Tuning a nanobody against a DUF4625 protein

The target is a DUF4625 domain-containing protein from a Bacteroidota bacterium.

Target sequence: MKKFIPLISILTIIAFSCAKDQKATIRFCDFISLNEPCIGESTEFPVKSKVWVLLKLNTPSNGETITGNLYALNGNKKVFIGAQDFKLDPGESYAIDYMVFNDRGEFMVEFINEEGNSLVKKRIKIL

Starting nanobody, numbered sequentially along the chain: QVQLQESGGGLVQAGGSLRLSCAASGNTNSLYRMGWYRQAPGKEREFVAAIHPVLEPAYADSVKGRFTISRDNAKNTVYLQMNSLKPEDTAVYYCASNNKEYWGQGTQVTVSS

The structures here are computer models, so every effect on binding is a prediction, not a measurement.

The first design makes K100R in the nanobody's CDR3, where the lysine forms a salt bridge with target D89. The modelled interaction gets stronger, and this becomes the template, the design on which further changes are made. Arginine keeps that bridge, adds one to target E92 and rests against target K87. Its broad charged tip probably spans the neighbouring acids more easily.

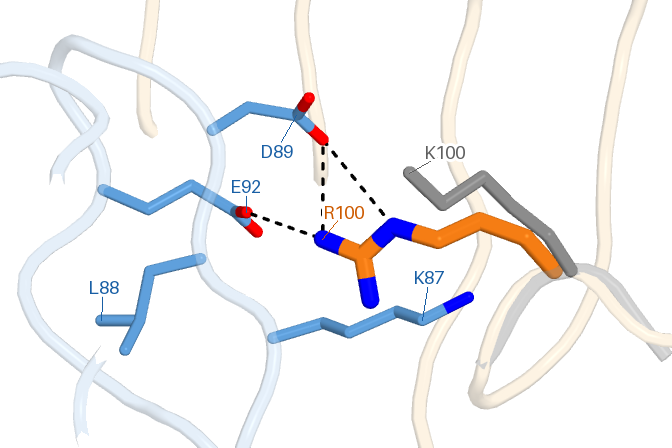
K100R near target K87, D89 and E92, with the old side chain gray, the new one orange and target residues blue. Only one of the repeated predictions is pictured each time, with dashes for its possible hydrogen bonds; the description keeps to bonds found in a majority of the models.

L31T/R100K undoes that change and replaces a CDR1 leucine that lies against target L34 and shares a backbone hydrogen bond with it. The design is predicted to bind far worse, with no reliable placement on the target. It differs from the starting nanobody only at position 31, which suggests that small, polar threonine is a poor substitute for leucine's hydrophobic surface.

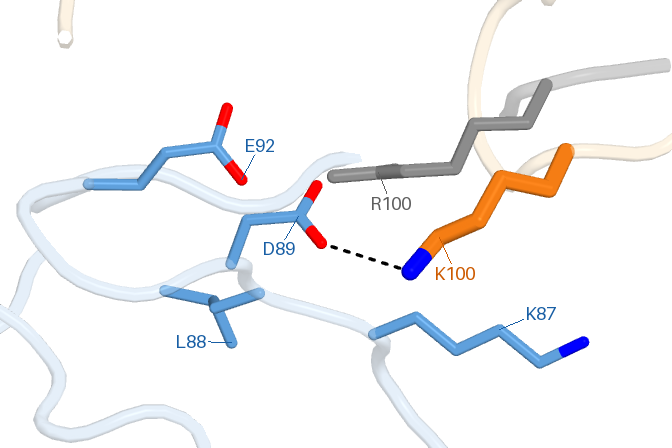
R100K beside target K87, D89 and E92.

Y32F/H52Y alters a CDR1 tyrosine nestled among target I32, S33, W52 and I96, and a CDR2 histidine that hydrogen bonds to target E92 and touches target Y94. Predicted binding improves, and both changes join the template. F32 keeps the hydrophobic partners, while Y52 takes over the histidine's contacts. Phenylalanine may suit the greasy patch better, or tyrosine may fill its site more fully, but the effects cannot be separated.

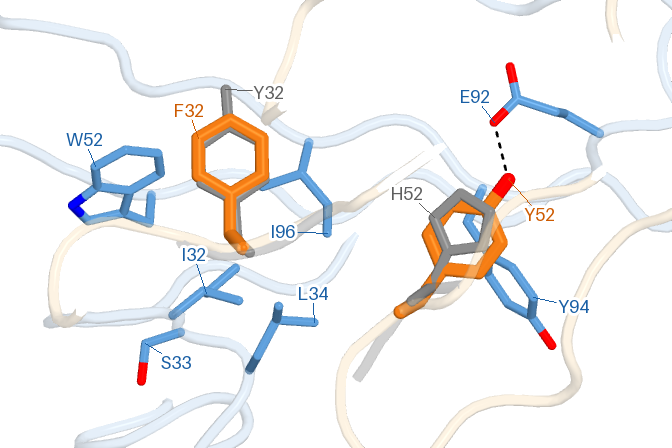
Y32F/H52Y among target I32, W52, E92, Y94 and I96.

In CDR2, P53K replaces a proline that sits against target S33, L34 and P37. The modelled interaction gets much weaker. Lysine touches target L34 and N35 but leaves P37, and it finds no salt bridge. A flexible, charged chain is probably costly on this largely nonpolar surface.

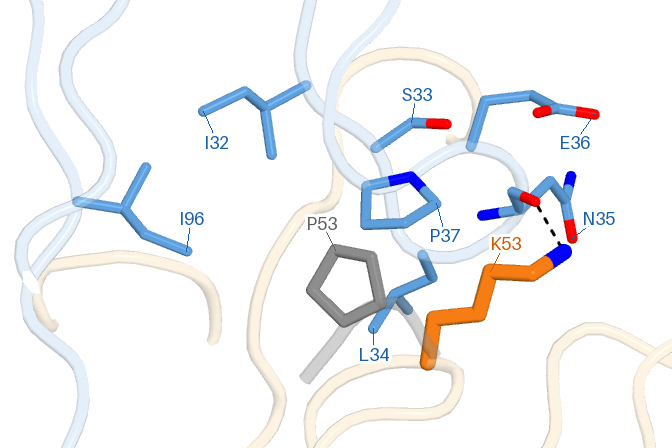
P53K beside target S33, L34, N35 and P37.

N29Q/Y52R/V54M/N99F reaches into all three binding loops. In the template, N29 grazes target F31, S33 and N35, Y52 bonds to target E92, V54 leans on target P37, and N99 hydrogen bonds to the backbone of target I96. This design is predicted to bind far worse. No dependable complex emerges, so the loss cannot be traced to any one change.

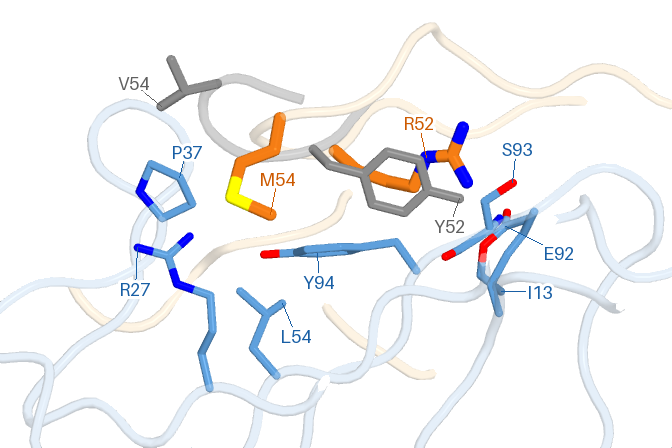
Y52R/V54M near target P37, L54, E92 and Y94.

L31F/N99Y puts aromatic rings in place of the leucine on target L34 and the asparagine bonded to target I96. The result is a much weaker modelled interaction. Y99 hydrogen bonds to the target backbone at Y94 and I96, but F31 loses its backbone bond and hardly reaches target L34. Disturbing that anchor may outweigh anything gained in CDR3.

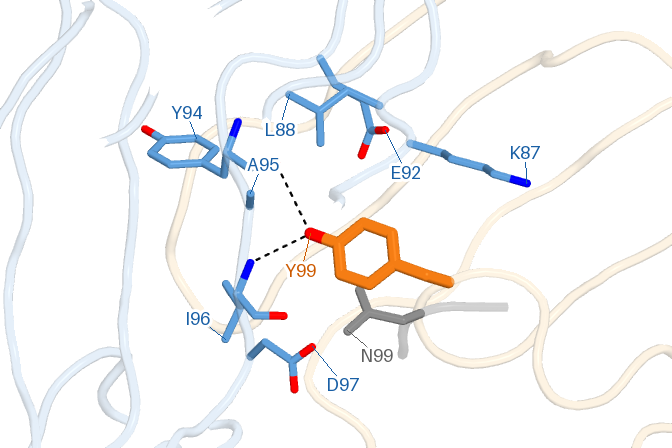
N99Y alongside target Y94, I96 and D97.

L31I/F32Y/L55D/R100K changes the CDR1 residues on target L34 and the I32, W52 and I96 patch, a CDR2 leucine touching target L54 and Y94, and the arginine bridging target D89 and E92. It is predicted to bind worse. I31 and Y32 preserve their contacts, and D55 gains a salt bridge to target K56 and a hydrogen bond to target Y94. However, K100 no longer reaches target E92, and the nanobody's R33 lets go of target D89. The looser hold on these acids is a plausible cause.

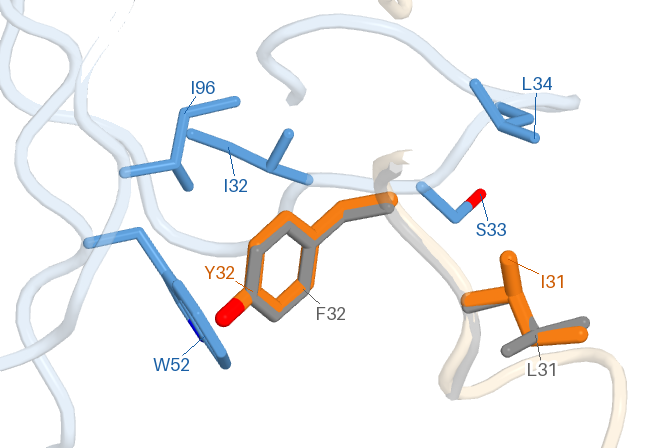
L31I/F32Y against target I32, L34, W52 and I96.

Next is L31R/F32L/R33Y/I51V. L31 and F32 make CDR1's hydrophobic contacts, R33 pairs with target D89 and E92, and I51 only brushes target L34. Predicted binding falls sharply, and the nanobody has no convincing position on the target. Adding charge at a greasy site while removing it beside the acids could hurt in both places.

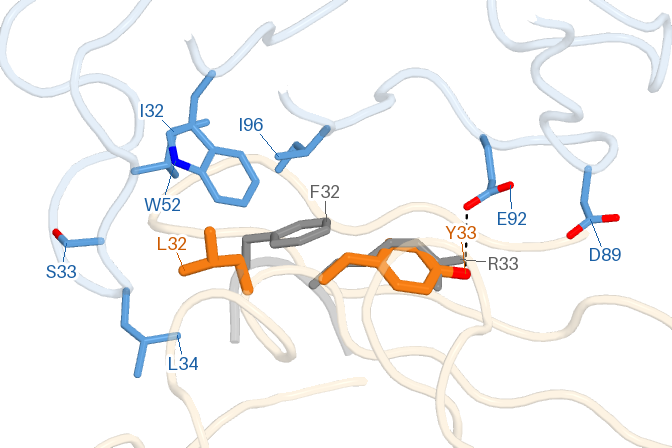
F32L/R33Y near target I32, W52, D89, E92 and I96.

F32Y/V54P/L55N/A58L changes the ring on the hydrophobic patch along with three CDR2 residues: V54 on target P37, L55 on target L54 and Y94, and A58 on target E92. The modelled interaction gets far weaker. Y32 adds a hydrogen bond to the backbone of target I96 and L58 reaches target G91, but N55 gives up the leucine's contacts and the nanobody's L31 no longer nestles against target L34. The lost hydrophobic contact may matter more than the new bond.

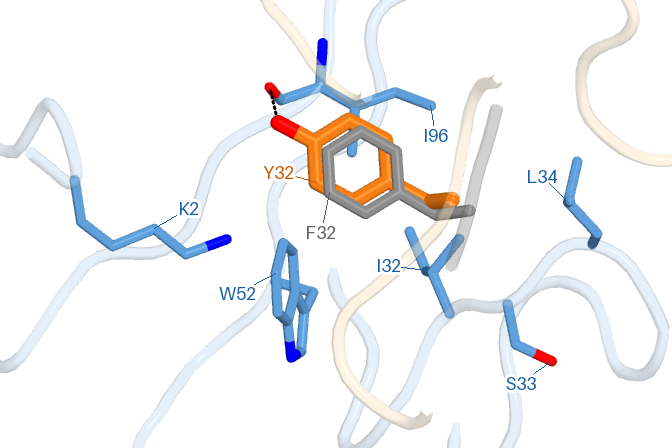
F32Y among target I32, S33, W52 and I96.

N29R replaces a CDR1 asparagine that only skims target F31, S33 and N35. Predicted binding is about the same, so the template stays. Arginine also makes only glancing contact, suggesting that this position is too peripheral to matter much.

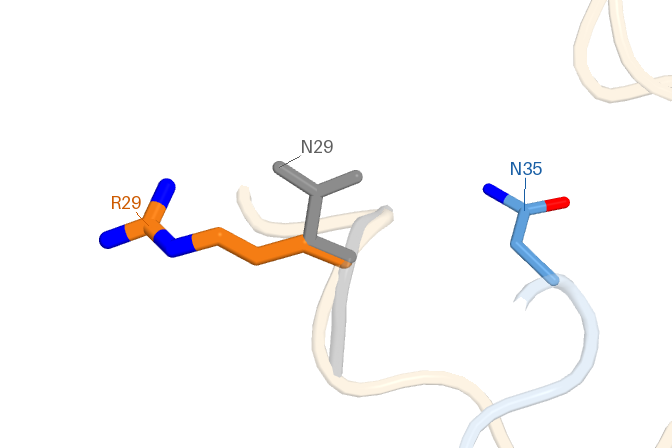
N29R near target N35.

L31F/R33L/A50S/Y52F changes the leucine on target L34 and three residues around target E92: R33 forms salt bridges with it and with D89, A50 lies just within reach, and Y52 hydrogen bonds to it. The design is predicted to bind much worse and yields no trustworthy complex. L33 and F52 cannot offer the acids a charge or a side-chain hydrogen bond, a likely problem, though F31 may contribute too.

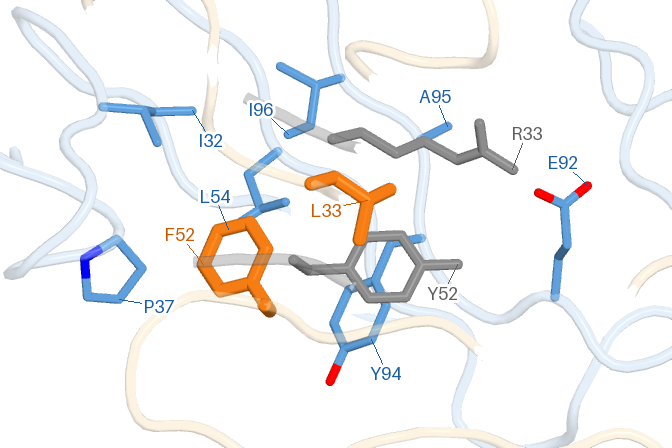
R33L/Y52F near target E92, Y94 and I96.

L31A/L55Y shrinks the leucine on target L34 and enlarges the one on target L54 and Y94. The modelled interaction gets weaker. Y55 keeps its neighbours, adds target P37 and hydrogen bonds to target R27, while A31 loses the backbone bond and nearly all contact with target L34. Gains elsewhere again seem unable to repay a loss at position 31.

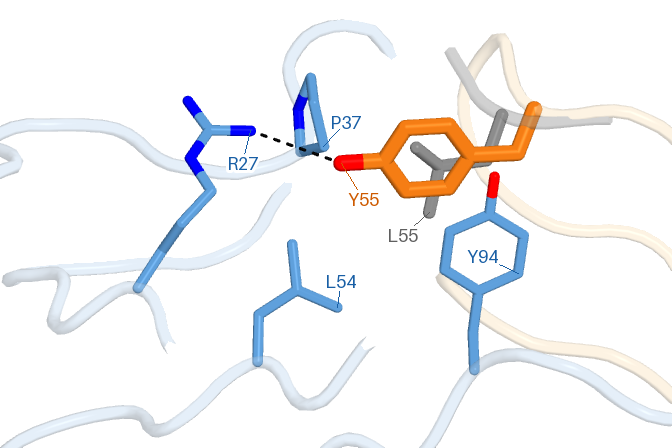
L55Y among target R27, P37, L54 and Y94.

Y52W swaps the tyrosine that bonds to target E92 and lies against target Y94 for a larger ring system. On its own, this change makes predicted binding far worse and leaves the nanobody's placement uncertain. Tryptophan is probably too bulky here, or holds its hydrogen bond donor at an unsuitable angle.

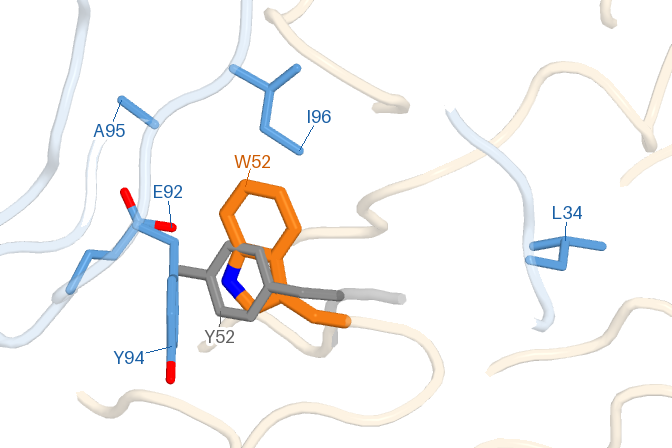
Y52W beside target E92, Y94 and I96.

I51L/Y52K changes the same tyrosine and its neighbour, which has only faint contact with target L34. The modelled interaction becomes much weaker. L51 remains marginal, and K52 touches target Y94 but makes no bond to target E92 despite its opposite charge. The site seems to prefer a donor held on a modest ring, as in histidine or tyrosine.

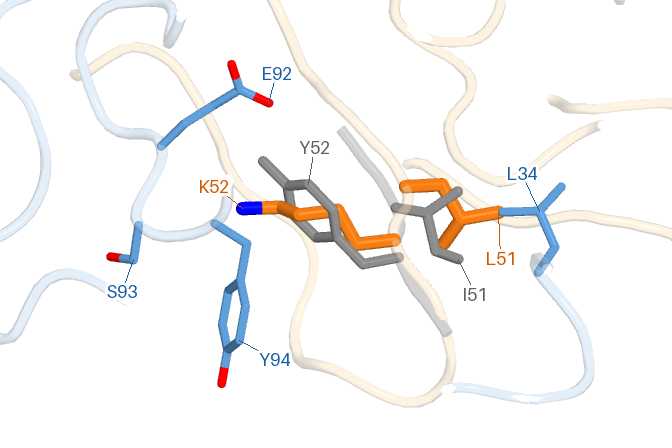
I51L/Y52K near target L34, E92 and Y94.

In T28V/N29R/P53F/P57T, only the old P53 is firmly engaged, against target S33, L34 and P37. N29 is peripheral, and T28 and P57 have no consistent partner. The design is predicted to bind better, and all four changes enter the template. F53 lies against target P37, L54 and Y94. Around it, CDR2 trades contacts: V54 leaves target P37 for a backbone hydrogen bond with target L34, E56 bonds to target Y94, and L55 loses its partners. A ring covering this hydrophobic surface is the likeliest explanation, though the other changes could help shape the loops.

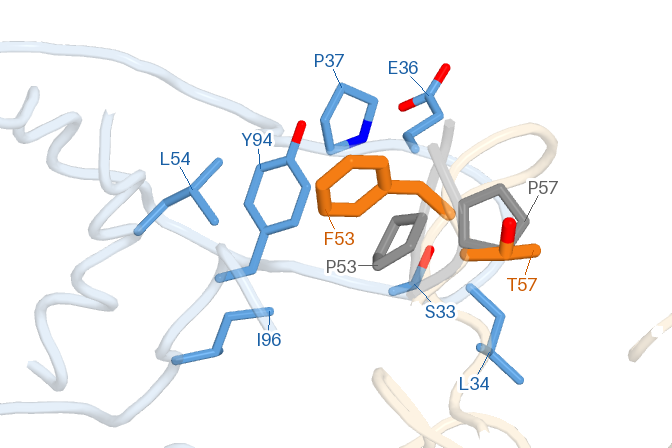
P53F/P57T near target L34, P37, L54 and Y94.

F32Y/Y52F adds a hydroxyl to the ring on target I32, S33, W52 and I96, and removes one from the ring bonded to target E92. The modelled interaction gets far weaker. Y32 gains a hydrogen bond to the backbone of target I96, while F52 still touches target E92 and Y94 but loses its hydrogen bond. That fits a need for a donor at position 52, although Y32 may share the blame.

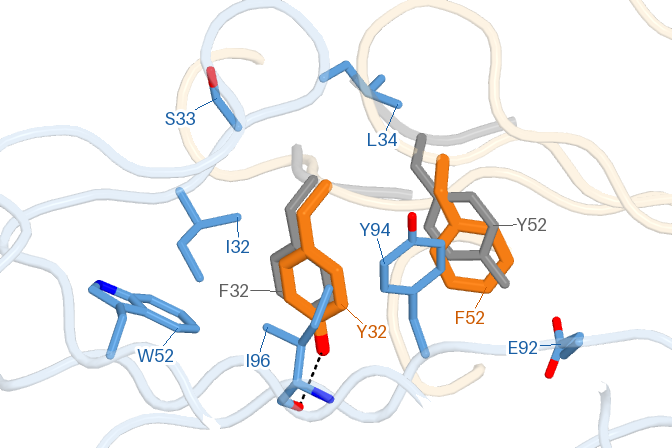
F32Y/Y52F among target I32, W52, E92, Y94 and I96.

L31G/F32I/Y59Q/R100S replaces both hydrophobic CDR1 anchors, a tyrosine that grazes target G91, and the arginine paired with target D89 and E92. Predicted binding is much worse, with no credible bound arrangement. Trimming hydrophobic surface and removing charge together probably leaves too little to hold the nanobody in place.

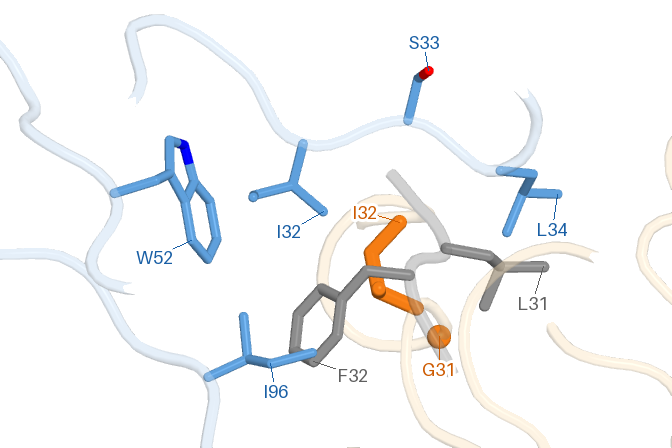
L31G/F32I beside target I32, L34, W52 and I96.

L31I/F32Y/F53P/V54G changes the same CDR1 pair, plus F53 on target P37, L54 and Y94, and V54 on target L34 and N35. The modelled interaction weakens. I31 and Y32 hold their contacts, but P53 does not reach target L54 or Y94, G54 loses the backbone bond, and the nanobody's R33 parts from target D89. A new salt bridge from R29 to target E36 apparently does not make up the difference.

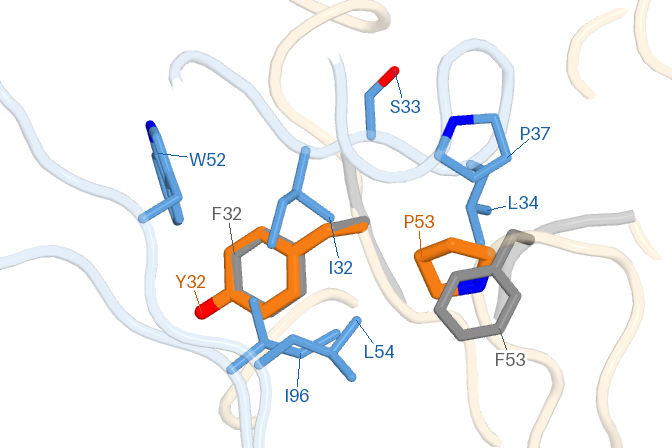
F32Y/F53P among target I32, P37, W52, L54 and I96.

F32L exchanges the ring on target I32, S33, W52 and I96 for a smaller hydrophobic side chain. It is predicted to bind far worse. Leucine still touches target I32, W52 and I96, so the contacts alone do not explain so large a drop. A flat aromatic face may fill this patch in a way that leucine cannot.

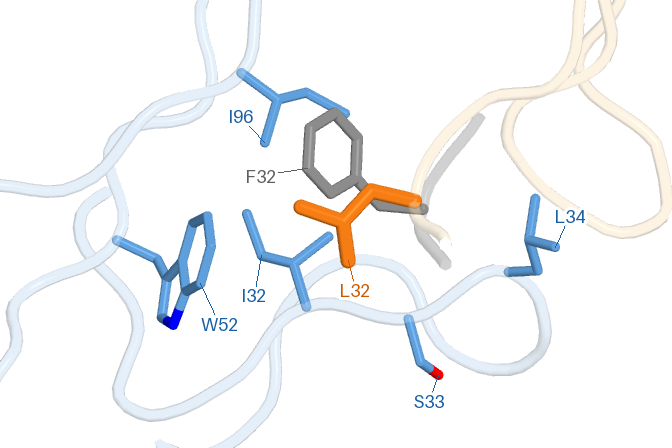
F32L against target I32, S33, W52 and I96.

The best design overall carries T28V/N29R/Y32F/H52Y/P53F/P57T/K100R. Its interface is modelled with confidence, and it is predicted to bind far better than the starting nanobody.

Final sequence: QVQLQESGGGLVQAGGSLRLSCAASGNVRSLFRMGWYRQAPGKEREFVAAIYFVLETAYADSVKGRFTISRDNAKNTVYLQMNSLKPEDTAVYYCASNNREYWGQGTQVTVSS

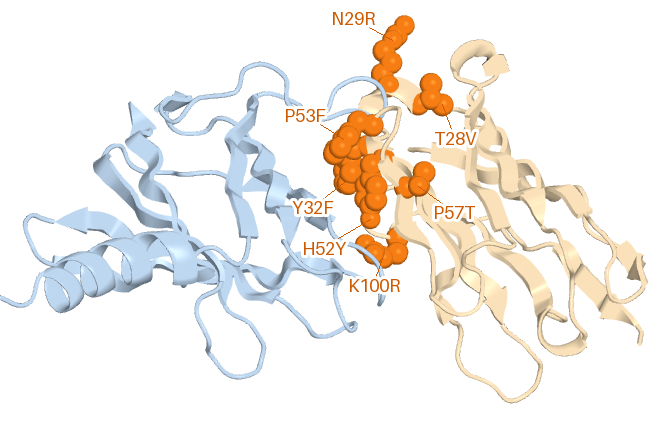
The final complex, with the target pale blue, the nanobody pale orange and side chains that differ from the start as orange spheres.

The predictions favor a binder that serves both the acidic and the hydrophobic parts of this site. Around target D89 and E92, they favor arginines at nanobody positions 33 and 100 and a hydrogen-bonding tyrosine at 52, supported by framework Y37 and F47. On the hydrophobic side, they favor leucine at 31 against target L34, an aromatic ring at 32 on target I32, W52 and I96, and probably phenylalanine at 53 across target P37, L54 and Y94. Backbone hydrogen bonds from nanobody positions 31 and 54 to target L34 help secure the arrangement, as do bonds from the nanobody's R71 and N73 to target N35 and from N99 to target I96 and D97.

The same predictions argue against small, polar or much bulkier residues at nanobody position 31, losing the ring at 32, lysine at 53, and removing the donor or enlarging the ring at 52. Position 29 appears more forgiving. New hydrogen bonds and salt bridges repeatedly appear in designs predicted to bind worse, so keeping the central contacts intact looks more valuable than adding others around them.